The target is Gibberellin-regulated protein from Phaseoleae.

Target sequence: MALTRNTVVMAIFCFILIQELGIYNGNEHMVAANKIDCDGKCKNRCRKAGRYKMCIRACSTCCKRCNCVPPGTSGNTHFCPCYATLTTHGGKLKCP

Starting antibody Fv, numbered sequentially along each chain: VH: EVQLVQSGAEVKKPGESLKISCKGSGYSLKYVAIGWVRQMPGKGLEWMGIIYPGNSKTRYSPSFQGQVTISADKSISTAYLQWSSLKASDTAMYYCARTSPSSIVLPFWGQGTLVTVSS VL: DIQMTQSPSSLSASVGDRVTITCRASQSVDKYLNWYQQKPGKAPKLLIYAASNLQSGVPSRFSGSGSGTDFTLTISSLQPEDFATYYCQQSFSKPLTFGQGTKVEVK

This is the structural model for those sequences.
Amino acid sequence: MALTRNTVVMAIFCFILIQELGIYNGNEHMVAANKIDCDGKCKNRCRKAGRYKMCIRACSTCCKRCNCVPPGTSGNTHFCPCYATLTTHGGKLKCP
Amino acid sequence: EVQLVQSGAEVKKPGESLKISCKGSGYSLKYVAIGWVRQMPGKGLEWMGIIYPGNSKTRYSPSFQGQVTISADKSISTAYLQWSSLKASDTAMYYCARTSPSSIVLPFWGQGTLVTVSS
Amino acid sequence: DIQMTQSPSSLSASVGDRVTITCRASQSVDKYLNWYQQKPGKAPKLLIYAASNLQSGVPSRFSGSGSGTDFTLTISSLQPEDFATYYCQQSFSKPLTFGQGTKVEVK
Repeated sequence: MALTRNTVVMAIFCFILIQELGIYNGNEHMVAANKIDCDGKCKNRCRKAGRYKMCIRACSTCCKRCNCVPPGTSGNTHFCPCYATLTTHGGKLKCP
Repeated sequence: EVQLVQSGAEVKKPGESLKISCKGSGYSLKYVAIGWVRQMPGKGLEWMGIIYPGNSKTRYSPSFQGQVTISADKSISTAYLQWSSLKASDTAMYYCARTSPSSIVLPFWGQGTLVTVSS
Repeated sequence: DIQMTQSPSSLSASVGDRVTITCRASQSVDKYLNWYQQKPGKAPKLLIYAASNLQSGVPSRFSGSGSGTDFTLTISSLQPEDFATYYCQQSFSKPLTFGQGTKVEVK
């Protein structure tokens, strides 16, 4: 069955929306078995933060969206392209 | 599936400007990085630089700093490599490559753009 | 910049041979070392990432090992489609850098 132009446009639009939402859980619709341990990674990432609870909250938000946390307690964001570009807190804070 | 489509081959004269493109088909560049790689005829791969289209931050390899401009327009999922004044030594194949959101490795490559600069 | 040196620059091999290519970094890159395959006229293809992880769709005859400064790519039994040039690339620090390449040719 040939798809109509309107049906194809709607399918493309839904696919684009799924891609944007899928990035929140990691790389392009990765299955749940590929999710990293955000809690453990963020505890390590934030262990030297001056405001630990704020760091954990921001790191967890970024990790859930990117499925990645850079190594170390600071810097190294080039290892995680999504983490390197996201902000939290309504766009005001960069990922820790 | 991810696909990067580069603009077509270019034949130019020294001193001319050029802007070549790398378009991500059907996918957002917001959460990834795009790298550019030069390969001169018969030579190996050379890292030129990288852009994060989501925030437009760029980083150049030192030998290419000031020699080229890397930019992106994420609204059309396209990264660019640009020369203001081409030299004969710019004759090469130019590849774009894309990361995943979670890793700096380059699993996705464009087909390459051959740039020929001769008088 | 971290310099990446491959050895050998080229080698001749026959189908079925075990092929070993080494890559040495001028300073530690931890495990952040990747391997790419390139055939003439084609874009590079990722084979191995983070020293030893096989990229999806890459045959299991390819393997990688090492950490720090010394890394190895091994092809356990060379196939006709494996005649190509292989590049290591560090992704530990900016700028990213490639080795000079190793050409694997038919004997």

All structures here are predicted, and every outcome comes from comparing those computed interfaces, not from measurement.

Step 1 is VH S28G+P101M. In CDR-H1, S28 hydrogen-bonds to target E20, while P101 in CDR-H3 shares a backbone hydrogen bond with target C82. The pair ranks worse, so the starting design remains the incumbent. M101 keeps the backbone bond and adds packing against C82, but G28 makes no lasting contact. Losing the serine's hydrogen bond is a plausible cause.

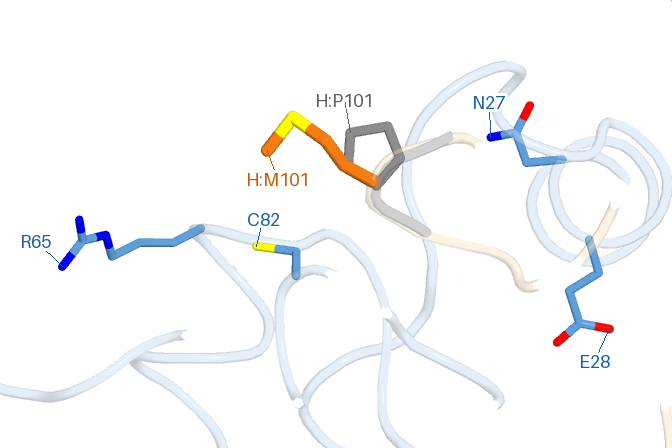
VH P101M near target N27, E28, R65 and C82, with the old side chain gray, the new one orange and target residues blue. In every panel, a dashed line is a polar contact in that particular model; only those that persist from model to model count as bonds in the text.

Step 2 tries VH N55H+S103R. N55 in CDR-H2 hydrogen-bonds to the backbone of target A84 and rests against T85; S103 in CDR-H3 grazes target F79 and P81. The predicted effect is negative. The variant cannot be placed reliably, so its contacts are unknown, though histidine may not reproduce the bonding geometry of the small amide.

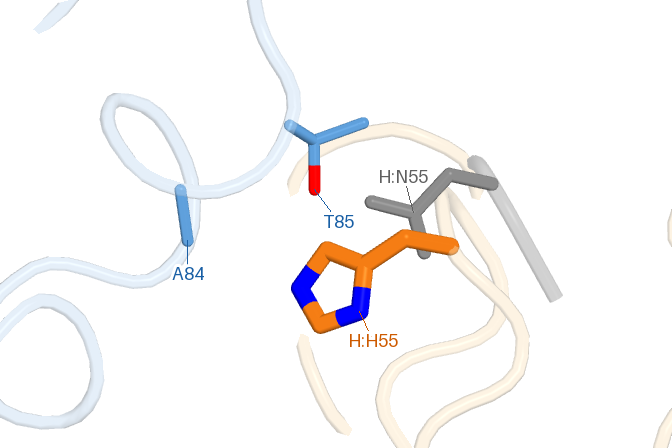
VH N55H beside target A84 and T85.

Step 3 makes VH Y27H+A33Y+Y52K. In CDR-H1, Y27 has no stable contact and A33 only brushes target P81, whereas Y52 in CDR-H2 lies against target P81, A84 and T85. The result is a large predicted loss, with no dependable binding geometry. A flexible, charged lysine is probably a poor substitute for a flat ring on this uncharged patch, and the extra bulk at VH 33 may crowd it.

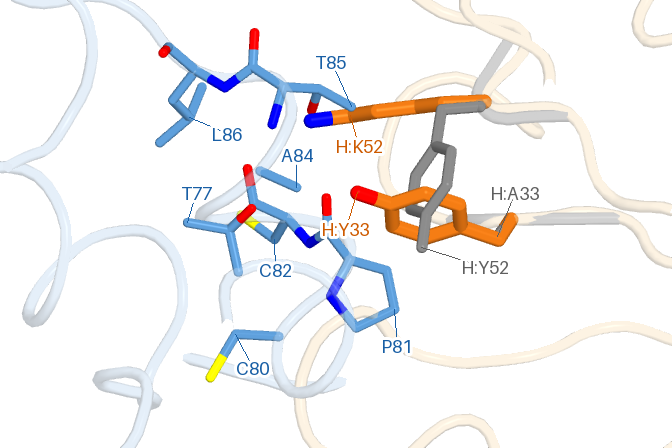
VH Y52K+A33Y laid onto the incumbent's pose, near target P81, C82, A84 and T85.

Step 4 combines VH Y52T+R98L with VL F92W. Besides the tyrosine over target P81, this changes R98 in CDR-H3, which skims target E28, and F92 in CDR-L3, whose backbone hydrogen-bonds to target H78. The combination ranks far worse, and its placement is uncertain. Threonine may be too short to cover the tyrosine's patch, although the other replacements could contribute.

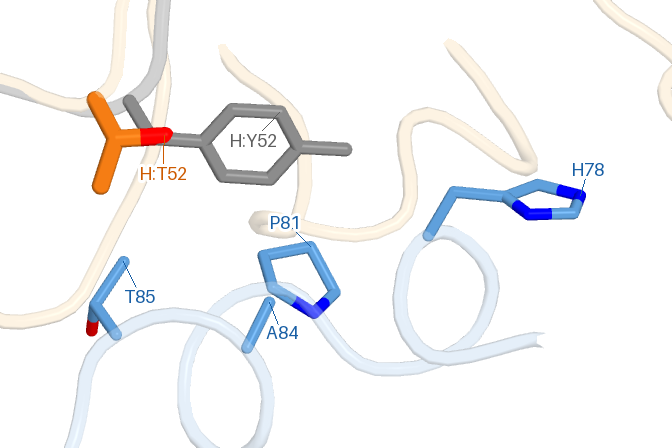
VH Y52T laid onto the incumbent's pose, with target H78, P81, A84 and T85.

Step 5, VH S28F+Y52R, replaces the serine bonded to target E20 and the same tyrosine. It is predicted to be severely damaging, and no trustworthy complex emerges. Phenylalanine lacks the serine's hydroxyl, and arginine's length seems unlikely to make up for the missing aromatic ring.

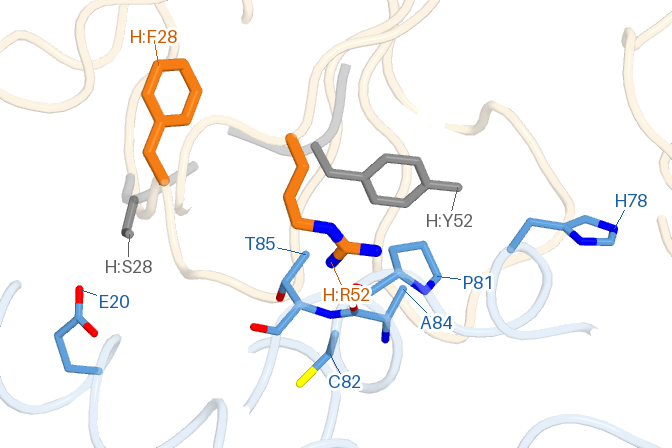
VH Y52R+S28F laid onto the incumbent's pose, with target E20, P81, A84 and T85.

Step 6 brings VH S28R+S102F and VL Y32W. S28 bonds to target E20, S102 in CDR-H3 lightly touches target C66 to C68 and F79 to P81, and Y32 in CDR-L1 leans on target F79. This is a predicted loss. The pose is unresolved, but a serine with so many neighbours may occupy too little space for a phenyl ring to take its place.

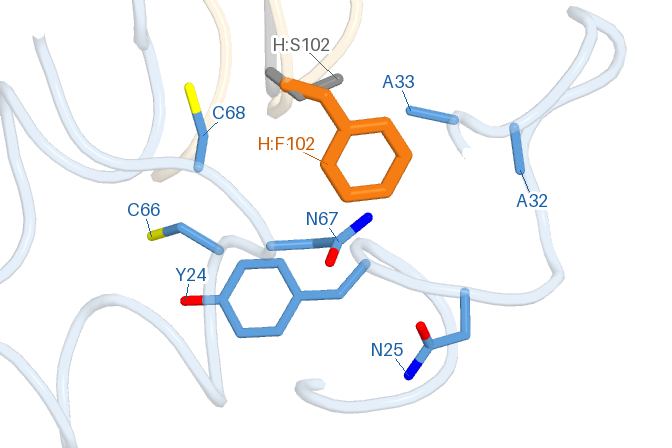
VH S102F near target Y24, A32, C66, N67 and C68.

Step 7 is VH Y31H+Y52K+S103D. Y31 in CDR-H1 packs against target C82 and L86 and pairs with the C82 backbone; Y52 covers target P81, A84 and T85, and S103 grazes target F79 and P81. The predicted effect is strongly negative, again without a reliable pose. Removing both tyrosines probably takes away much of the packing along this stretch.

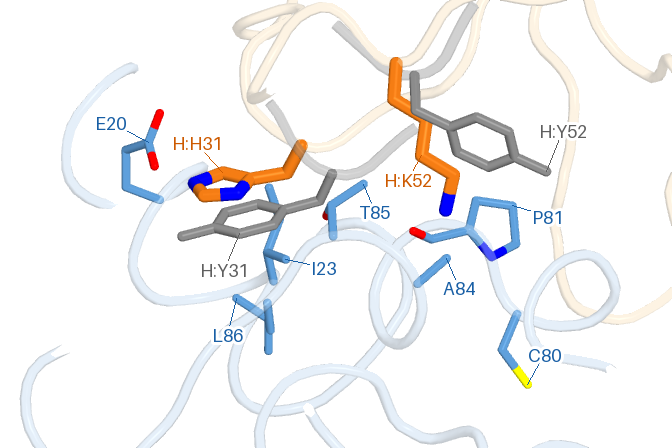
VH Y31H+Y52K laid onto the incumbent's pose, near target P81, A84, T85 and L86.

Step 8 tries VH S102N+I104P in CDR-H3, where S102 sits loosely among target residues including C68, and I104 contacts target H78. The pair is predicted to be advantageous and becomes the incumbent. The pose shifts: N102 packs against target C68, P104 meets both H78 and F79, and the backbone of VL S91 gains a hydrogen bond to target H78. Asparagine may fill the space with only a modest increase in size while proline stiffens the loop, but their contributions cannot be separated.

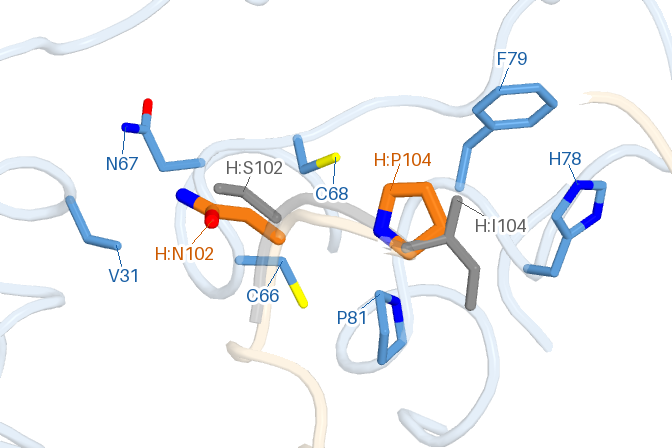
VH S102N+I104P with target C68, H78, F79 and P81.

Step 9 makes VH K57R+P101M+S103Y. K57 in CDR-H2 sits near the like charge of target K94, P101 has its backbone bond to target C82, and S103 still just grazes target F79 and P81. The variant ranks better and is carried forward.

In a shifted pose, R57 hydrogen-bonds to the backbone of target A84. M101 pairs its backbone with both target H29 and C82, packing against them and M30, while Y103 rests on target V31. Elsewhere, VH Y31 reaches target R65, VH R98 bonds to target H29, and VH N102 meets target M30, although VH P104 and VL S91 lose their contacts with target H78. Engaging target H29 to V31 probably outweighs that cost. P101M was also part of the loss in step 1, so it does not guarantee a gain.

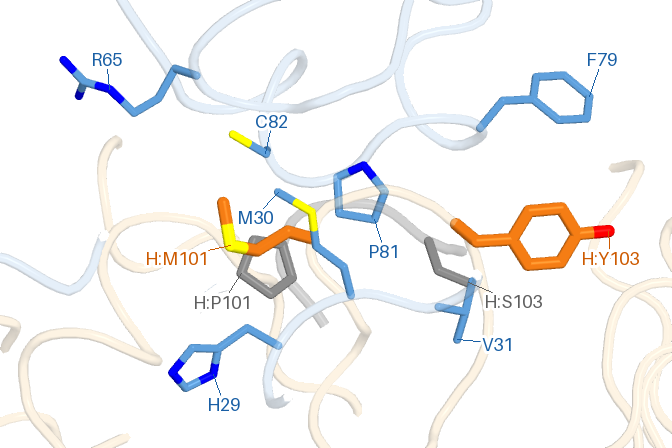
VH P101M+S103Y with target H29, M30, V31 and C82.

Step 10 is VH Y52M+R57L+V105F. Y52 still covers target P81, A84 and T85, R57 bonds to the A84 backbone, and V105 in CDR-H3 brushes target V31. A large predicted loss follows, with no settled placement. Leucine cannot make arginine's side-chain hydrogen bond, and methionine's hydrophobicity may not be enough to replace a ring.

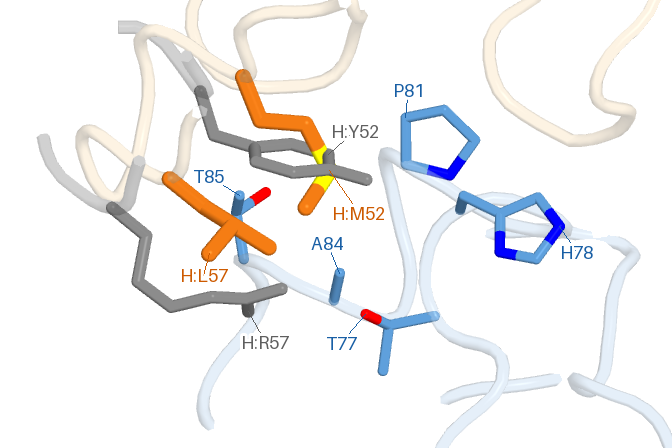
VH Y52M+R57L near target P81, A84 and T85.

Step 11 combines VH S100T with VL S91D+L96K. S100 in CDR-H3 contacts target M30; in CDR-L3, S91 skims target H78 and F79, and L96 has no stable contact. The predicted effect is positive, making this the incumbent. T100 now packs across target H29, M30 and V31. Neither VL replacement adds a contact, and VL Y49 loses a hydrogen bond to the backbone of target A32. Threonine's extra methyl group is the most visible explanation, though it is never tested alone.

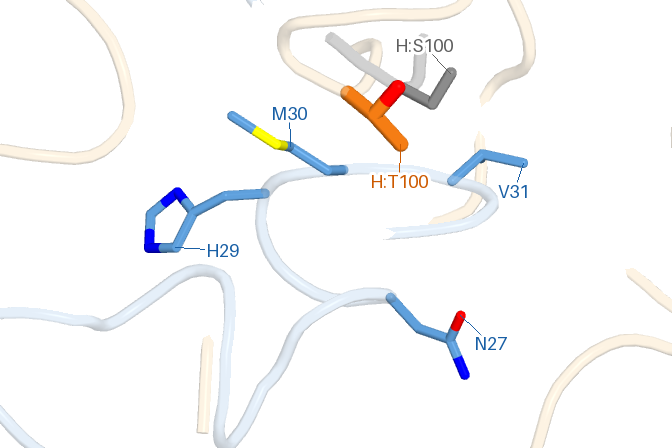
VH S100T with target N27, H29, M30 and V31.

Step 12 tries VL Y49F+F92L. Framework residue Y49 rests on target V31, and F92 packs against target F79 while its backbone bonds to H78. The pair is predicted to be damaging. F49 contacts target Y24 instead of V31, whereas L92 keeps both interactions. The lost V31 contact may matter, as may the smaller, nonaromatic surface offered to F79.

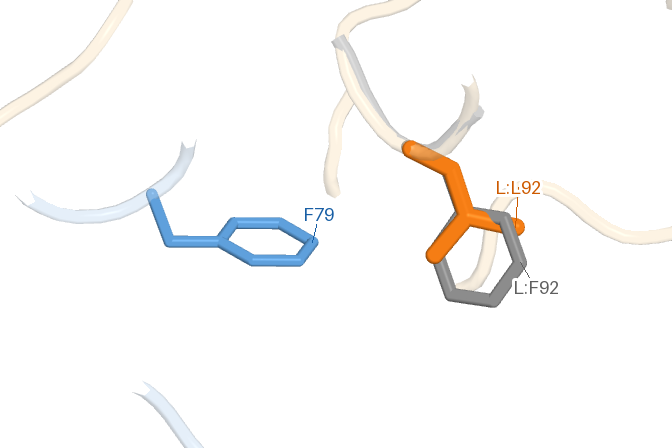
VL F92L beside target F79, with the old binder laid onto the new pose.

Step 13 makes VH S28D+Y52P+T99I. By now S28 only brushes target H29, while Y52 and the CDR-H3 residue T99 both press on target P81. The variant ranks far worse and cannot be positioned with confidence. Proline removes the aromatic face and may distort CDR-H2, and the larger isoleucine could crowd P81.

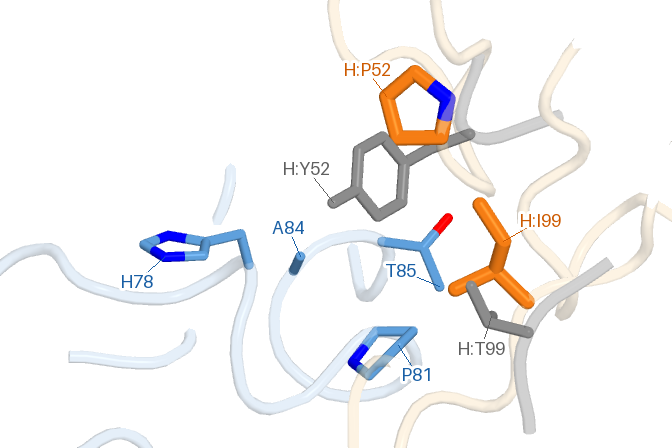
VH Y52P+T99I laid onto the incumbent's pose, with target H78, P81, A84 and T85.

Step 14 joins VH F108Y to VL D91A+F92L. F108 in CDR-H3 lies against target E28, D91 skims target H78 and F79, and F92 engages both. The predicted effect is strongly negative. Y108 trades its packing for a hydrogen bond to the E28 backbone, and the VL contacts persist. These small differences do not explain so large a loss.

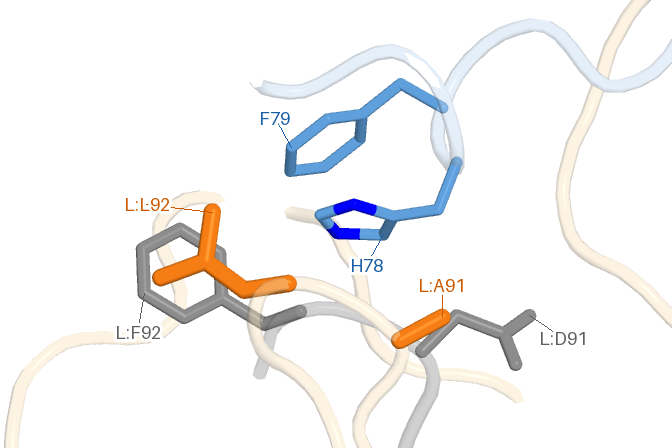
VL F92L+D91A with target H78 and F79.

Step 15 is VH N55D with VL Y32E+S93N. N55 now bonds to the backbones of target A84 and T85, Y32 leans on target F79, and S93 in CDR-L3 grazes target H78. The set is predicted to be severely damaging and leaves the pose uncertain. Aspartate lacks asparagine's side-chain hydrogen-bond donor, and glutamate would put a charge against the nonpolar F79; either could be responsible.

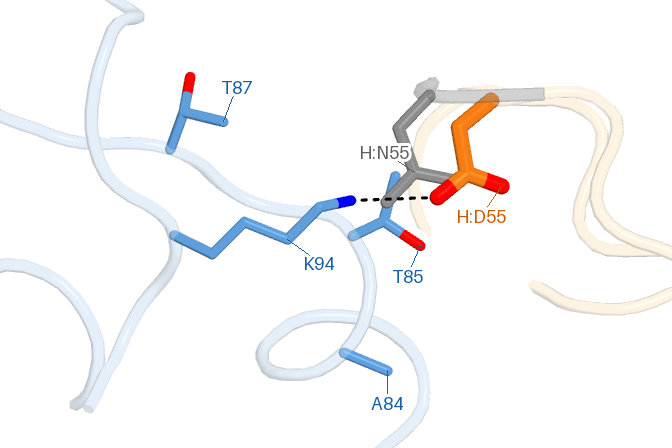
VH N55D near target A84, T85, T87 and K94.

Step 16 brings VH Y103T+V105I and VL Y32I. Y103 rests on target V31, V105 brushes it, and Y32 contacts target F79. The outcome is a predicted loss. I32 still meets F79, but neither VH replacement reaches V31. As the pose shifts, VH T100 leaves target H29 and M30, and VH R98 loses a bond to the target E28 backbone. A new backbone bond from VL D91 to target H78 apparently does not compensate for this retreat.

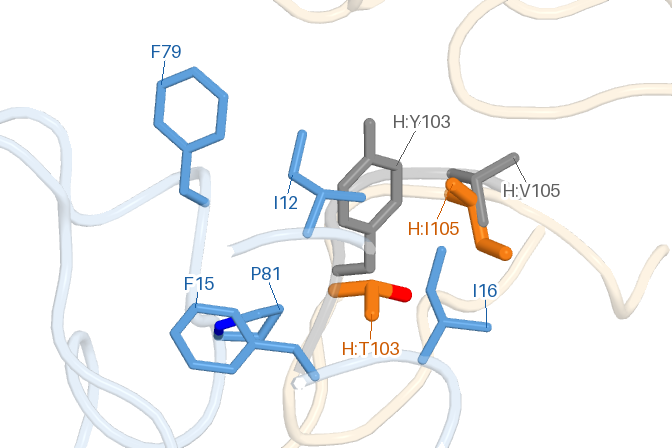
VH Y103T+V105I near target I12, F15, I16, F79 and P81, with the old binder laid onto the new pose.

Step 17 tries VH T100P+Y103G. T100 spans target H29 to V31, and Y103 also covers V31. The pair ranks worse. P100 keeps target M30 and V31 but loses H29, G103 only grazes target F79 and P81, and VL F92 stops packing against F79. Thinner coverage of target H29 to V31 is again a likely reason.

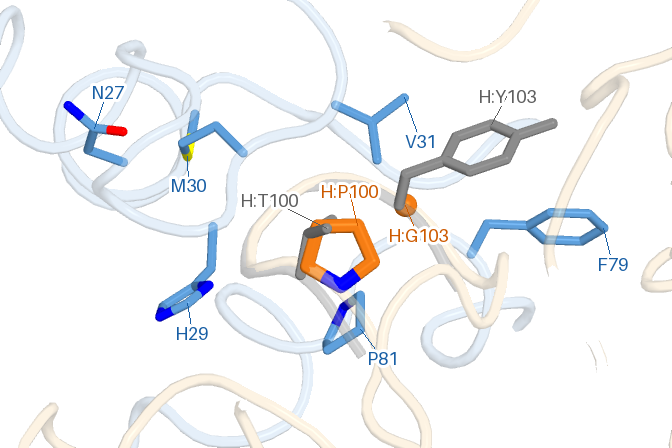
VH T100P+Y103G with target H29, M30, V31, F79 and P81.

The best design overall is the incumbent from step 11, carrying VH K57R+S100T+P101M+S102N+S103Y+I104P and VL S91D+L96K. It ranks far better than the start, and its interface is predicted with confidence.

Final sequence: VH: EVQLVQSGAEVKKPGESLKISCKGSGYSLKYVAIGWVRQMPGKGLEWMGIIYPGNSRTRYSPSFQGQVTISADKSISTAYLQWSSLKASDTAMYYCARTTMNYPVLPFWGQGTLVTVSS VL: DIQMTQSPSSLSASVGDRVTITCRASQSVDKYLNWYQQKPGKAPKLLIYAASNLQSGVPSRFSGSGSGTDFTLTISSLQPEDFATYYCQQDFSKPKTFGQGTKVEVK

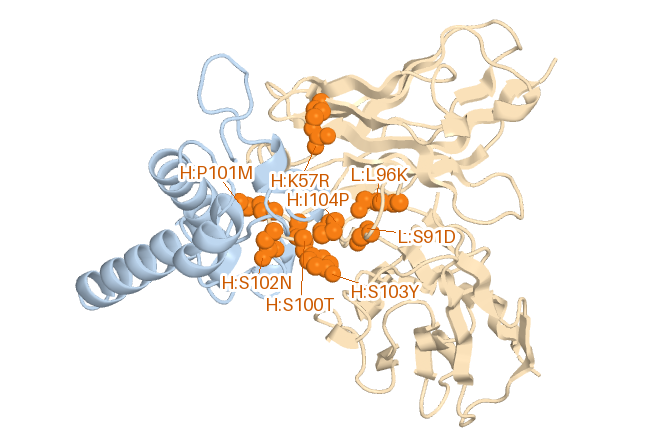
The whole final complex, with the target pale blue, the binder pale orange and side chains that differ from the start as orange spheres.

The predictions favor a binder that holds two target stretches together, H78 to L86 and E28 to V31. On the first, they favor aromatic side chains: VH Y52 over target P81, A84 and T85, VH Y31 against target C82 and L86, and VL Y32 and F92 on target F79. VH N55 supplies a neutral amide for the target backbone at A84 and T85. VH T99, VH P104 and VL K94 add packing on target P81, F79 and H78, respectively.

CDR-H3 links this surface to the second stretch. The favored side chains are a small branched threonine at VH 100, a long nonpolar methionine at 101 bridging target H29 and C82, a compact amide at 102 bonding to the target V31 backbone, and a tyrosine at 103 covering V31 alongside VL Y49. VH V2, R98 and F108 gather around target E28.

Since replacements always come in groups, the warnings are inferences. The clearest is to keep VH Y52, because every variant without it ranks far worse. The predictions also discourage replacing VH N55, VL Y32 or VL F92, putting a bulky ring at VH 102, and shrinking VH Y103 until it no longer reaches target V31.